The target is the sulfur carrier protein ThiS from Alphaproteobacteria.

Target sequence: MIIYLNGEERQVPAGTSLPELIGQLELDPRGVAVERNREIVMKSHWDQTILAEGDQLELVQFVGGG

Starting antibody Fv, with the heavy and light chains each numbered sequentially: VH: QVQLVQSGAEVKKPGSSVKVSCKASGGSIINFVSSWVRQAPGQGLEWMGWIFLKFRLTNYAQKFQGRVIITADESSNTAYMELNSLKSEDTAVYYCAKVFMERTSSGVITAIMEFDIWGQGTMVTVSS VL: DIVLTQTPLSLPVSLGDQASISCRSSQSLLLSDGNNYLHWYLQKPGQSPKLLIYKASNRASGVPDRFSGSGSGTDFTLKISRVEAEDLGVYFCSQTVSSSRVTFGAGTKLELK

The predicted pose of the binder on its target:
Amino acid sequence: MIIYLNGEERQVPAGTSLPELIGQLELDPRGVAVERNREIVMKSHWDQTILAEGDQLELVQFVGGG
Amino acid sequence: QVQLVQSGAEVKKPGSSVKVSCKASGGSIINFVSSWVRQAPGQGLEWMGWIFLKFRLTNYAQKFQGRVIITADESSNTAYMELNSLKSEDTAVYYCAKVFMERTSSGVITAIMEFDIWGQGTMVTVSS
Amino acid sequence: DIVLTQTPLSLPVSLGDQASISCRSSQSLLLSDGNNYLHWYLQKPGQSPKLLIYKASNRASGVPDRFSGSGSGTDFTLKISRVEAEDLGVYFCSQTVSSSRVTFGAGTKLELK
Repeated sequence: MIIYLNGEERQVPAGTSLPELIGQLELDPRGVAVERNREIVMKSHWDQTILAEGDQLELVQFVGGG
Repeated sequence: QVQLVQSGAEVKKPGSSVKVSCKASGGSIINFVSSWVRQAPGQGLEWMGWIFLKFRLTNYAQKFQGRVIITADESSNTAYMELNSLKSEDTAVYYCAKVFMERTSSGVITAIMEFDIWGQGTMVTVSS
Repeated sequence: DIVLTQTPLSLPVSLGDQASISCRSSQSLLLSDGNNYLHWYLQKPGQSPKLLIYKASNRASGVPDRFSGSGSGTDFTLKISRVEAEDLGVYFCSQTVSSSRVTFGAGTKLELK
């Protein structure tokens, strides 16, 4: 399925969760902030977040953790 | 290109508070990290903290924790730094600065706490 | 906190000279992504600081190629191949290995002899 990561098209397996995407990007989850479809995704909700076709993700990594 | 314009110089008494404004143009303040750095007369630079309004995130240097409040307002495109319980050693030029945002080859945006755009500075003098 | 020690604190030059400024860190600034989180700023007299070099060796937009940064880990150098009048001022190094613990060196004043 296709998602948009910081305005760029990215293909991911159907049913990819937000933690799985963060892992595929090799990011330290402690320093990551996520907005999905103009709504902040609090870290406590990441495990419950399954990506959908056409999702608009803004994903920012802070160096050394946020 | 983003530009940052700060409020004018202030003279304050010890124990009072100051709130310095930093108005952005050429870009929306919700979309970048805004940081505050001060410089005492004839001294070096001291980082105070930052805000990323999009994510409602703030971070304060340990030295200023409990005395500094950094906020931002999307509708006025303005960031603010409030420093409480002022002392004579708080006499300094206060700068706002935009944090550099770098896109990696994987498409991730990284906030690197280097400051690519600076306001003109606001002199705050604390004297009895 | 990570301490950055700049040498020299004052560097008198003639225009056209090569200049070299050192920044030494109390801890390694090399992170697991292979980047050194050490940056250089110039503050000209009466002006705000301006970013020159980021991540040890990358020139910021609009910075002339006479400026170059090098080094890794704890030892970093800023070089100016031919000093011009507009290069005079105070140079600061800064480290950002953690987004919550930014620190600066004390500065190096580049001034005419």

Every structure here is computed, and the effect of each swap is inferred from those predictions rather than measured.

## Candidate 1: heavy K54R

Heavy K54, in CDR-H2, lies against target E35 and forms a salt bridge with target E58. The predicted outcome of K54R for engagement of the target is an improvement.

R54 rests against both glutamates, and the salt bridge moves to E35, while heavy N59 loses its hydrogen bond to the backbone of target G66. Arginine spreads its positive charge over a broad, flat group, which probably suits this pair of acidic side chains. K54R enters the baseline, the best design so far.

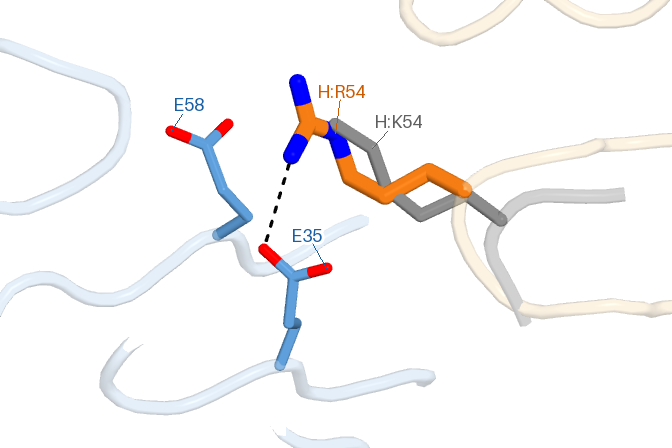
Heavy K54R beside target E35 and E58, with the old side chain in gray, the new one in orange and target residues in blue. Here and below, any dashes link polar atoms that lie close in one sampled model; the discussion ignores those that don't recur across predictions.

## Candidate 2: heavy R103T

Heavy R103, in CDR-H3, forms a salt bridge with target E8 and a hydrogen bond to the backbone of target N6. In the R103T mutant, predicted binding is diminished.

T103 makes no lasting contact, and heavy I109 loses touch with target V60. Threonine seems to lack both the reach and the charge that this site rewards. The baseline keeps R103.

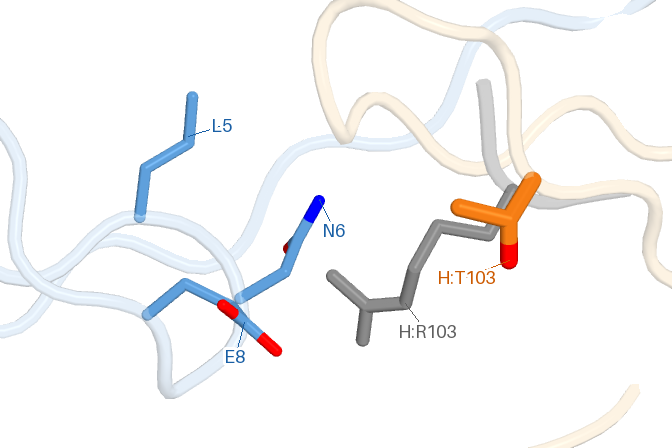
Heavy R103T with target L5, N6 and E8.

## Candidate 3: heavy I112T

Heavy I112, in CDR-H3, only grazes target V63. According to the prediction, the I112T variant binds about as well as the baseline.

T112 settles against V63, and heavy T110 now meets target Q61. These added contacts bring no evident benefit, so the baseline is unchanged.

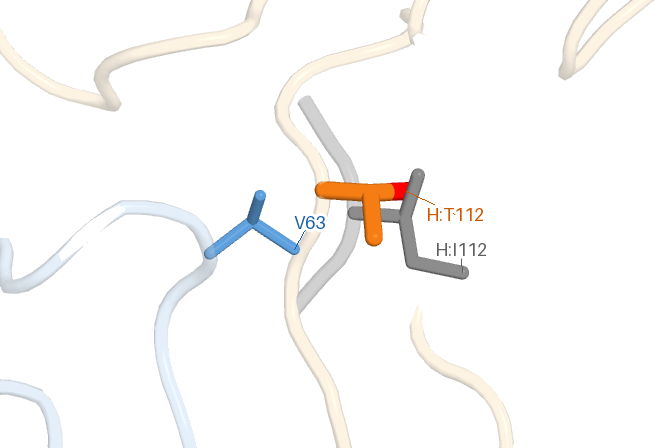
Heavy I112T beside target V63.

## Candidate 4: heavy I30K

Heavy I30 sits in CDR-H1 and has no stable contact with the target. With I30K, modelled binding holds.

K30 also stays clear of the target, which probably explains why trading a hydrophobic side chain for a charged one matters so little. The swap is not kept.

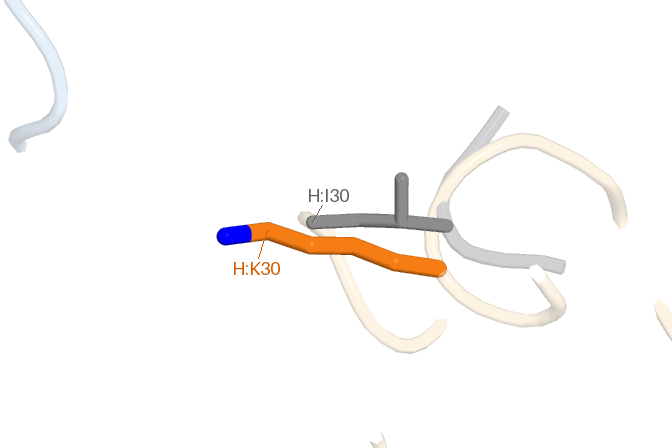
Heavy I30K, with no target residue close enough to be drawn.

## Candidate 5: light S99A

Light S99, in CDR-L3, shares a backbone-to-backbone hydrogen bond with target V63. For the S99A variant, predicted affinity stays level with the baseline.

A99 preserves that bond and also touches target F62. A bond between main chains does not use the serine hydroxyl, so either small residue can plausibly serve. S99 stays.

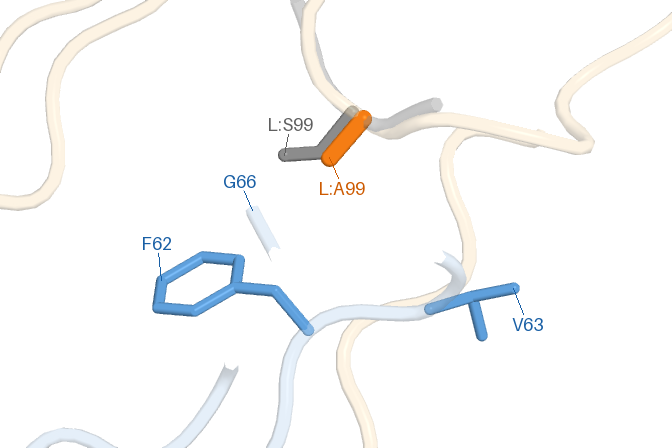
Light S99A with target F62, V63 and G66.

## Candidate 6: heavy R54H

Heavy R54 lies along target E35 and E58, forming a salt bridge with E35. Where R54H is made, the binder's expected affinity slips.

H54 touches E35 and hydrogen-bonds to it, but the salt bridge and the E58 contact are gone. Heavy N59 regains its bond to target G66 without making up the difference. Histidine is shorter and mostly uncharged at neutral pH, so it is likely a poorer partner for the glutamates. R54 remains.

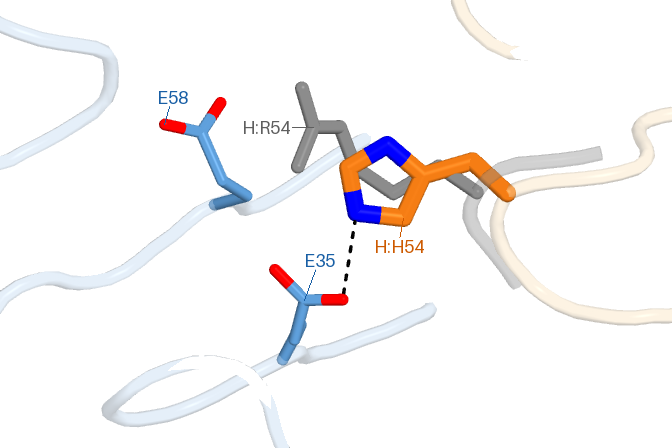
Heavy R54H beside target E35 and E58.

## Candidate 7: heavy V33I + W50V + F52W + light Y37K

Heavy V33, in CDR-H1, brushes target F62. In CDR-H2, heavy W50 leans on F62, and heavy F52 on both F62 and target V60. Light Y37, in CDR-L1, meets target V63. The predicted outcome of these swaps is a large loss.

The complex has no reliable modelled arrangement, so new contacts cannot be read. Reshaping the pocket around F62 while placing a charge near V63 may spoil the hydrophobic fit, but no single swap can be blamed. All are dropped.

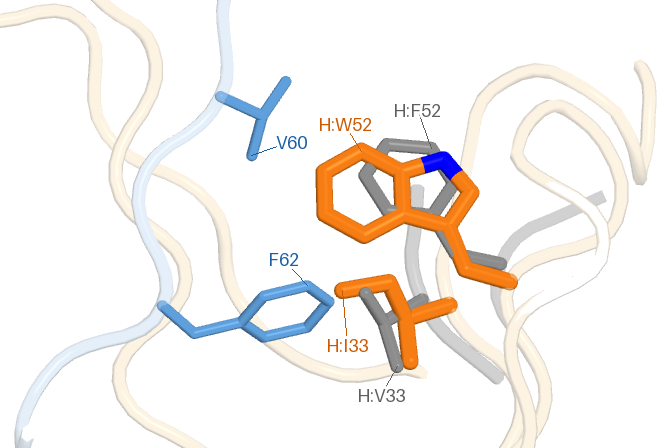
Heavy F52W + V33I with target V60 and F62.

## Candidate 8: heavy F52M

Heavy F52 presses its ring against target V60 and F62. In the F52M mutant, computed binding is enhanced.

M52 keeps both contacts, while heavy V33 closes on F62 and heavy M101 on V60. Methionine is hydrophobic but slimmer and more flexible than phenylalanine, and may let its neighbors fit more snugly. That reading is consistent with the poor showing of the candidate carrying bulky W52, although other swaps were involved there. F52M joins the baseline.

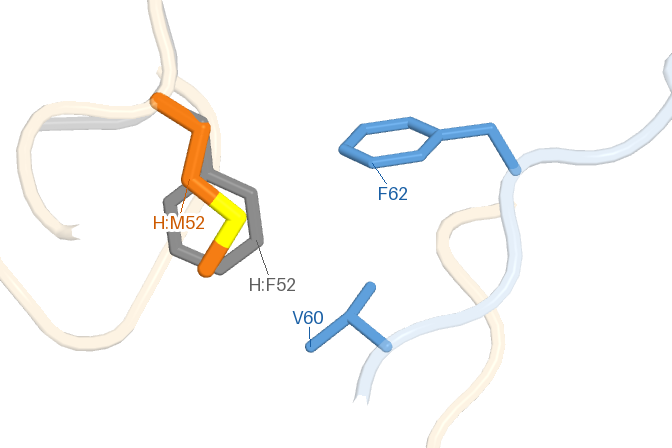
Heavy F52M beside target V60 and F62.

## Candidate 9: heavy R56A + G107D + I109F + light Y37F

Heavy R56, in CDR-H2, rests on target I40. In CDR-H3, the backbone of heavy G107 hydrogen-bonds to target N6, while heavy I109 touches N6 and target V60 and pairs its backbone with that of target Q61. Light Y37 contacts target V63. According to the prediction, this variant binds far worse than the baseline.

A56 scarcely reaches I40, and F37 still meets V63. D107 keeps the N6 bond and adds contact with target L5, while F109 retains only the backbone pairing. Despite some gains elsewhere, heavy R103 loses its bonds to target N6 and E8, and heavy S106 its bond to target R10. An added ring and a negative charge may unsettle CDR-H3, though their effects are not separated. None of the swaps is kept.

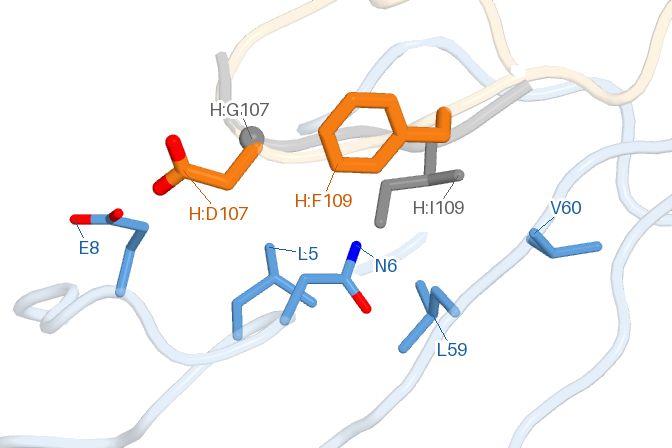
Heavy I109F + G107D with target L5, N6, E8, L59 and V60.

## Candidate 10: heavy S106N + I112T + light Y37Q + S98T

Heavy S106, in CDR-H3, hydrogen-bonds through its backbone to target R10. Heavy I112 grazes target V63, light Y37 lies against it, and light S98, in CDR-L3, skims both V63 and target G64. With these swaps together, predicted binding improves.

N106 keeps the R10 bond, touches target L25 and hydrogen-bonds to the L25 backbone. T112 and Q37 both sit against V63, and T98 meets G64. Heavy R103 also moves snugly against target E8, and light S99 against target F62.

The longer reach of asparagine and the extra methyl group of T98 could each help, but neither is tested alone. I112T by itself made little difference on an earlier baseline. The whole set is carried forward.

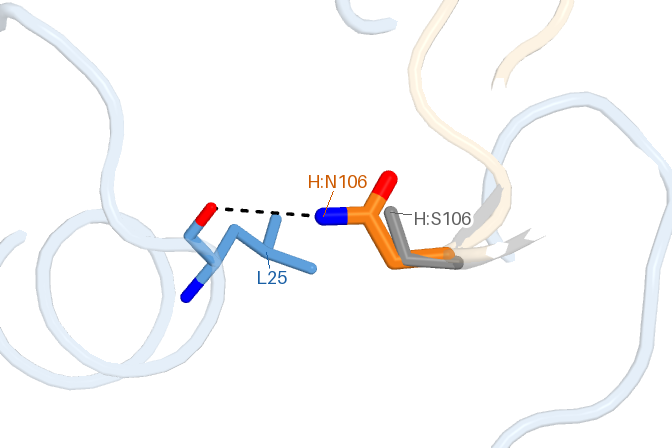
Heavy S106N beside target L25.

## Candidate 11: heavy N59Q

Heavy N59, in CDR-H2, now makes only marginal contact with target G66. For the N59Q variant, modelled affinity is about level with the baseline.

Q59 has no persistent contact. The end of the target's glycine tail is probably mobile, leaving little to lose here. N59 stays.

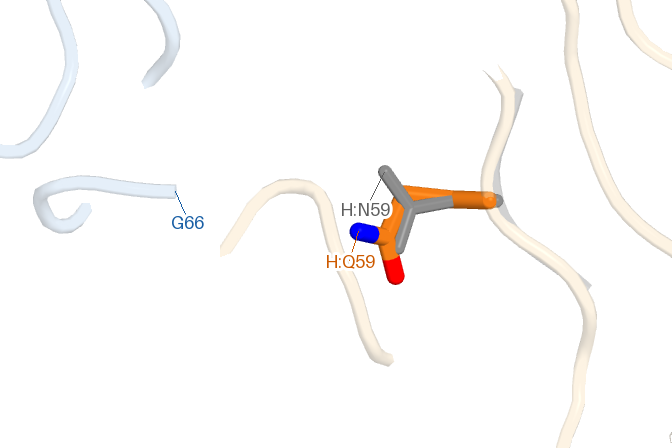
Heavy N59Q near target G66.

## Candidate 12: heavy R54Y + R103N + A111Y + T112K

Heavy R54 and R103 form salt bridges with target E35 and E8, respectively. Heavy A111, in CDR-H3, touches target F62 and pairs with the backbone of target Q61 and V63, while heavy T112 lies against V63. Where these swaps are made, expected affinity slips.

Y54 hydrogen-bonds to E35 and still touches target E58, but N103 lets go of the target. Y111 keeps the earlier contacts and adds target V60, and K112 stays on V63. Heavy V108 shifts from target L25 to L59 and V60, while heavy M101 leaves V60 and heavy N106 loses its bond to target R10. The missing salt bridges are a plausible cause, given the single swaps at 54 and 103, but the other swaps may contribute. The baseline stands.

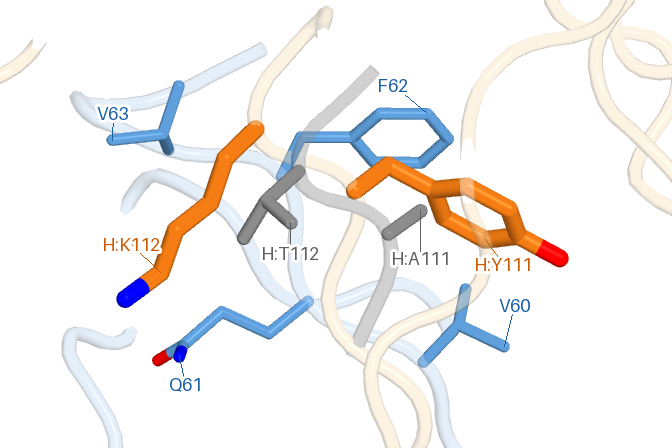
Heavy A111Y + T112K with target V60, Q61, F62 and V63.

## Candidate 13: heavy F55L + M101H + T110V + T112S

Heavy F55, in CDR-H2, covers target A33, V34, E35 and V60. In CDR-H3, heavy M101, T110 and T112 touch target V60, Q61 and V63, respectively. The computed outcome of this combination is a large loss.

L55 keeps A33 and V60 but trades V34 and E35 for target I40 and F62. H101 disengages, V110 only brushes Q61 and V63, and S112 remains on V63. Heavy M52 also loses F62, and light T98 loses target G64. Removing a broad ring and putting a polar residue near V60 may loosen the hydrophobic center, though the blame cannot be divided. The set is discarded.

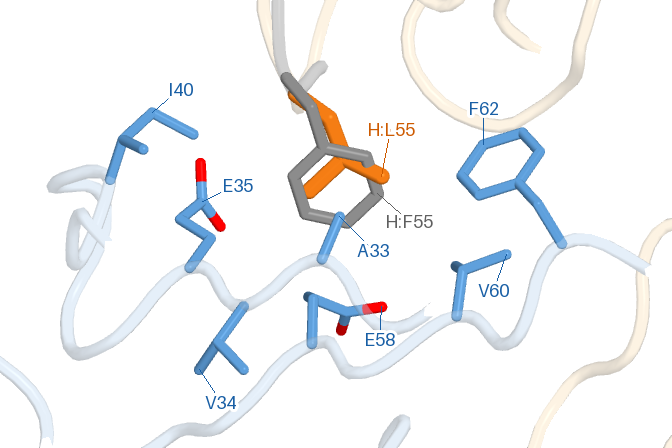
Heavy F55L with target A33, V34, E35, I40, E58, V60 and F62.

## Candidate 14: light T96I

Light T96, in CDR-L3, is only faintly in contact with target V63. In the T96I mutant, predicted binding is diminished.

I96 is just as distant from V63, so its own contacts do not explain the result. However, heavy R103 sits less closely against target E8, heavy T112 leaves V63 and heavy M113 leaves target F62. The larger side chain may disturb CDR-H3 indirectly. T96 is retained.

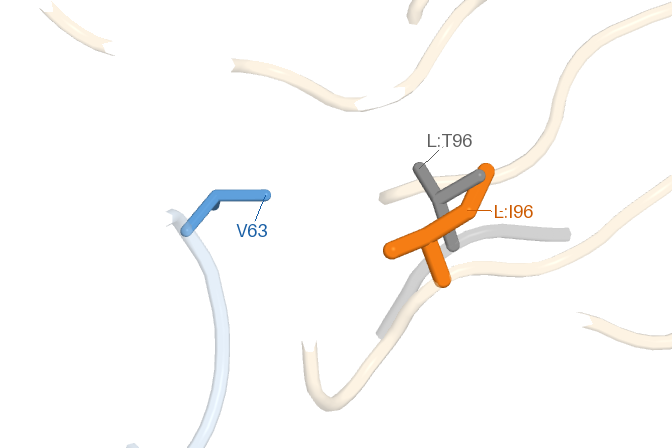
Light T96I near target V63.

## Candidate 15: heavy R56S

Heavy R56 rests against target I40 and forms no salt bridge with the target. According to the prediction, the R56S variant binds much like the baseline.

S56 hardly reaches I40, which suggests that this contact contributes little and that R56A was probably not the main problem in candidate 9. The baseline keeps R56.

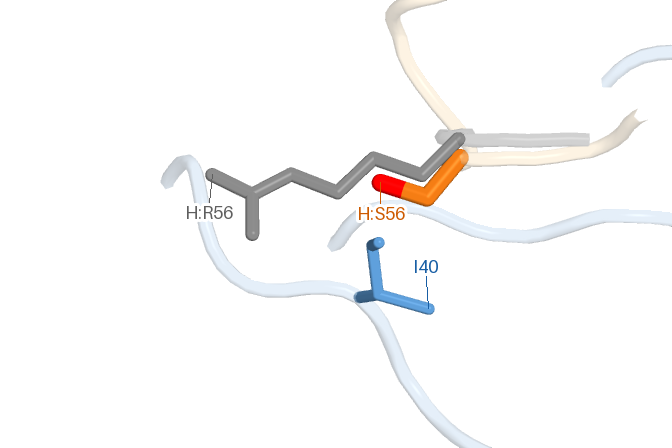
Heavy R56S near target I40.

## The resulting design

The best design is candidate 10, which carries heavy F52M + K54R + S106N + I112T and light Y37Q + S98T. It is predicted to bind far better than the starting antibody, and its interface is modelled with confidence.

Final sequence: VH: QVQLVQSGAEVKKPGSSVKVSCKASGGSIINFVSSWVRQAPGQGLEWMGWIMLRFRLTNYAQKFQGRVIITADESSNTAYMELNSLKSEDTAVYYCAKVFMERTSNGVITATMEFDIWGQGTMVTVSS VL: DIVLTQTPLSLPVSLGDQASISCRSSQSLLLSDGNNQLHWYLQKPGQSPKLLIYKASNRASGVPDRFSGSGSGTDFTLKISRVEAEDLGVYFCSQTVTSSRVTFGAGTKLELK

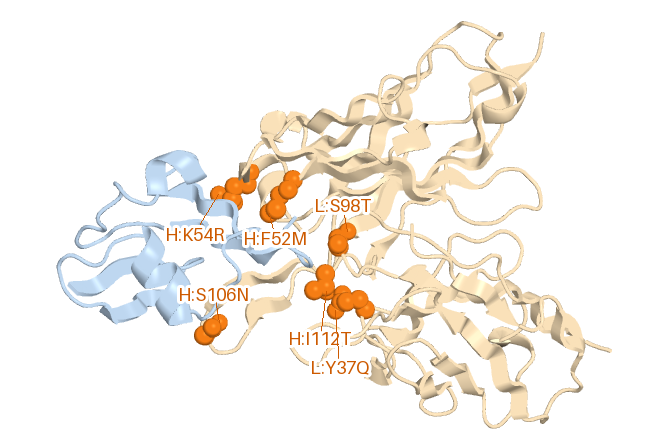
The whole final complex, with the target in pale blue, the binder in pale orange and the side chains that differ from the start as orange spheres.

## What ThiS wants from a binder

The predictions favor a closely fitted hydrophobic surface around target V60 and F62, supplied by heavy V33, W50, M52, F55, L57, M101, I109 and M113. Flexible methionine does better than phenylalanine at heavy 52. On the flanks, they favor long, positively charged side chains, with heavy R54 facing target E35 and E58, and heavy R103 facing target E8.

Backbone pairing with target Q61 and V63, through heavy I109, heavy A111 and light S99, runs through the modelled interface. Modest polar residues at heavy 106 and 112 and light 37 and 98 are favored as a group, reaching target L25, V63 and G64. Heavy 30, 56 and 59 and light 99 tolerate the single swaps tried.

The predictions disfavor short or neutral replacements for the arginines at heavy 54 and 103, isoleucine at light 96, and the combinations that extensively rework the hydrophobic center or crowd CDR-H3 around heavy 107 and 109.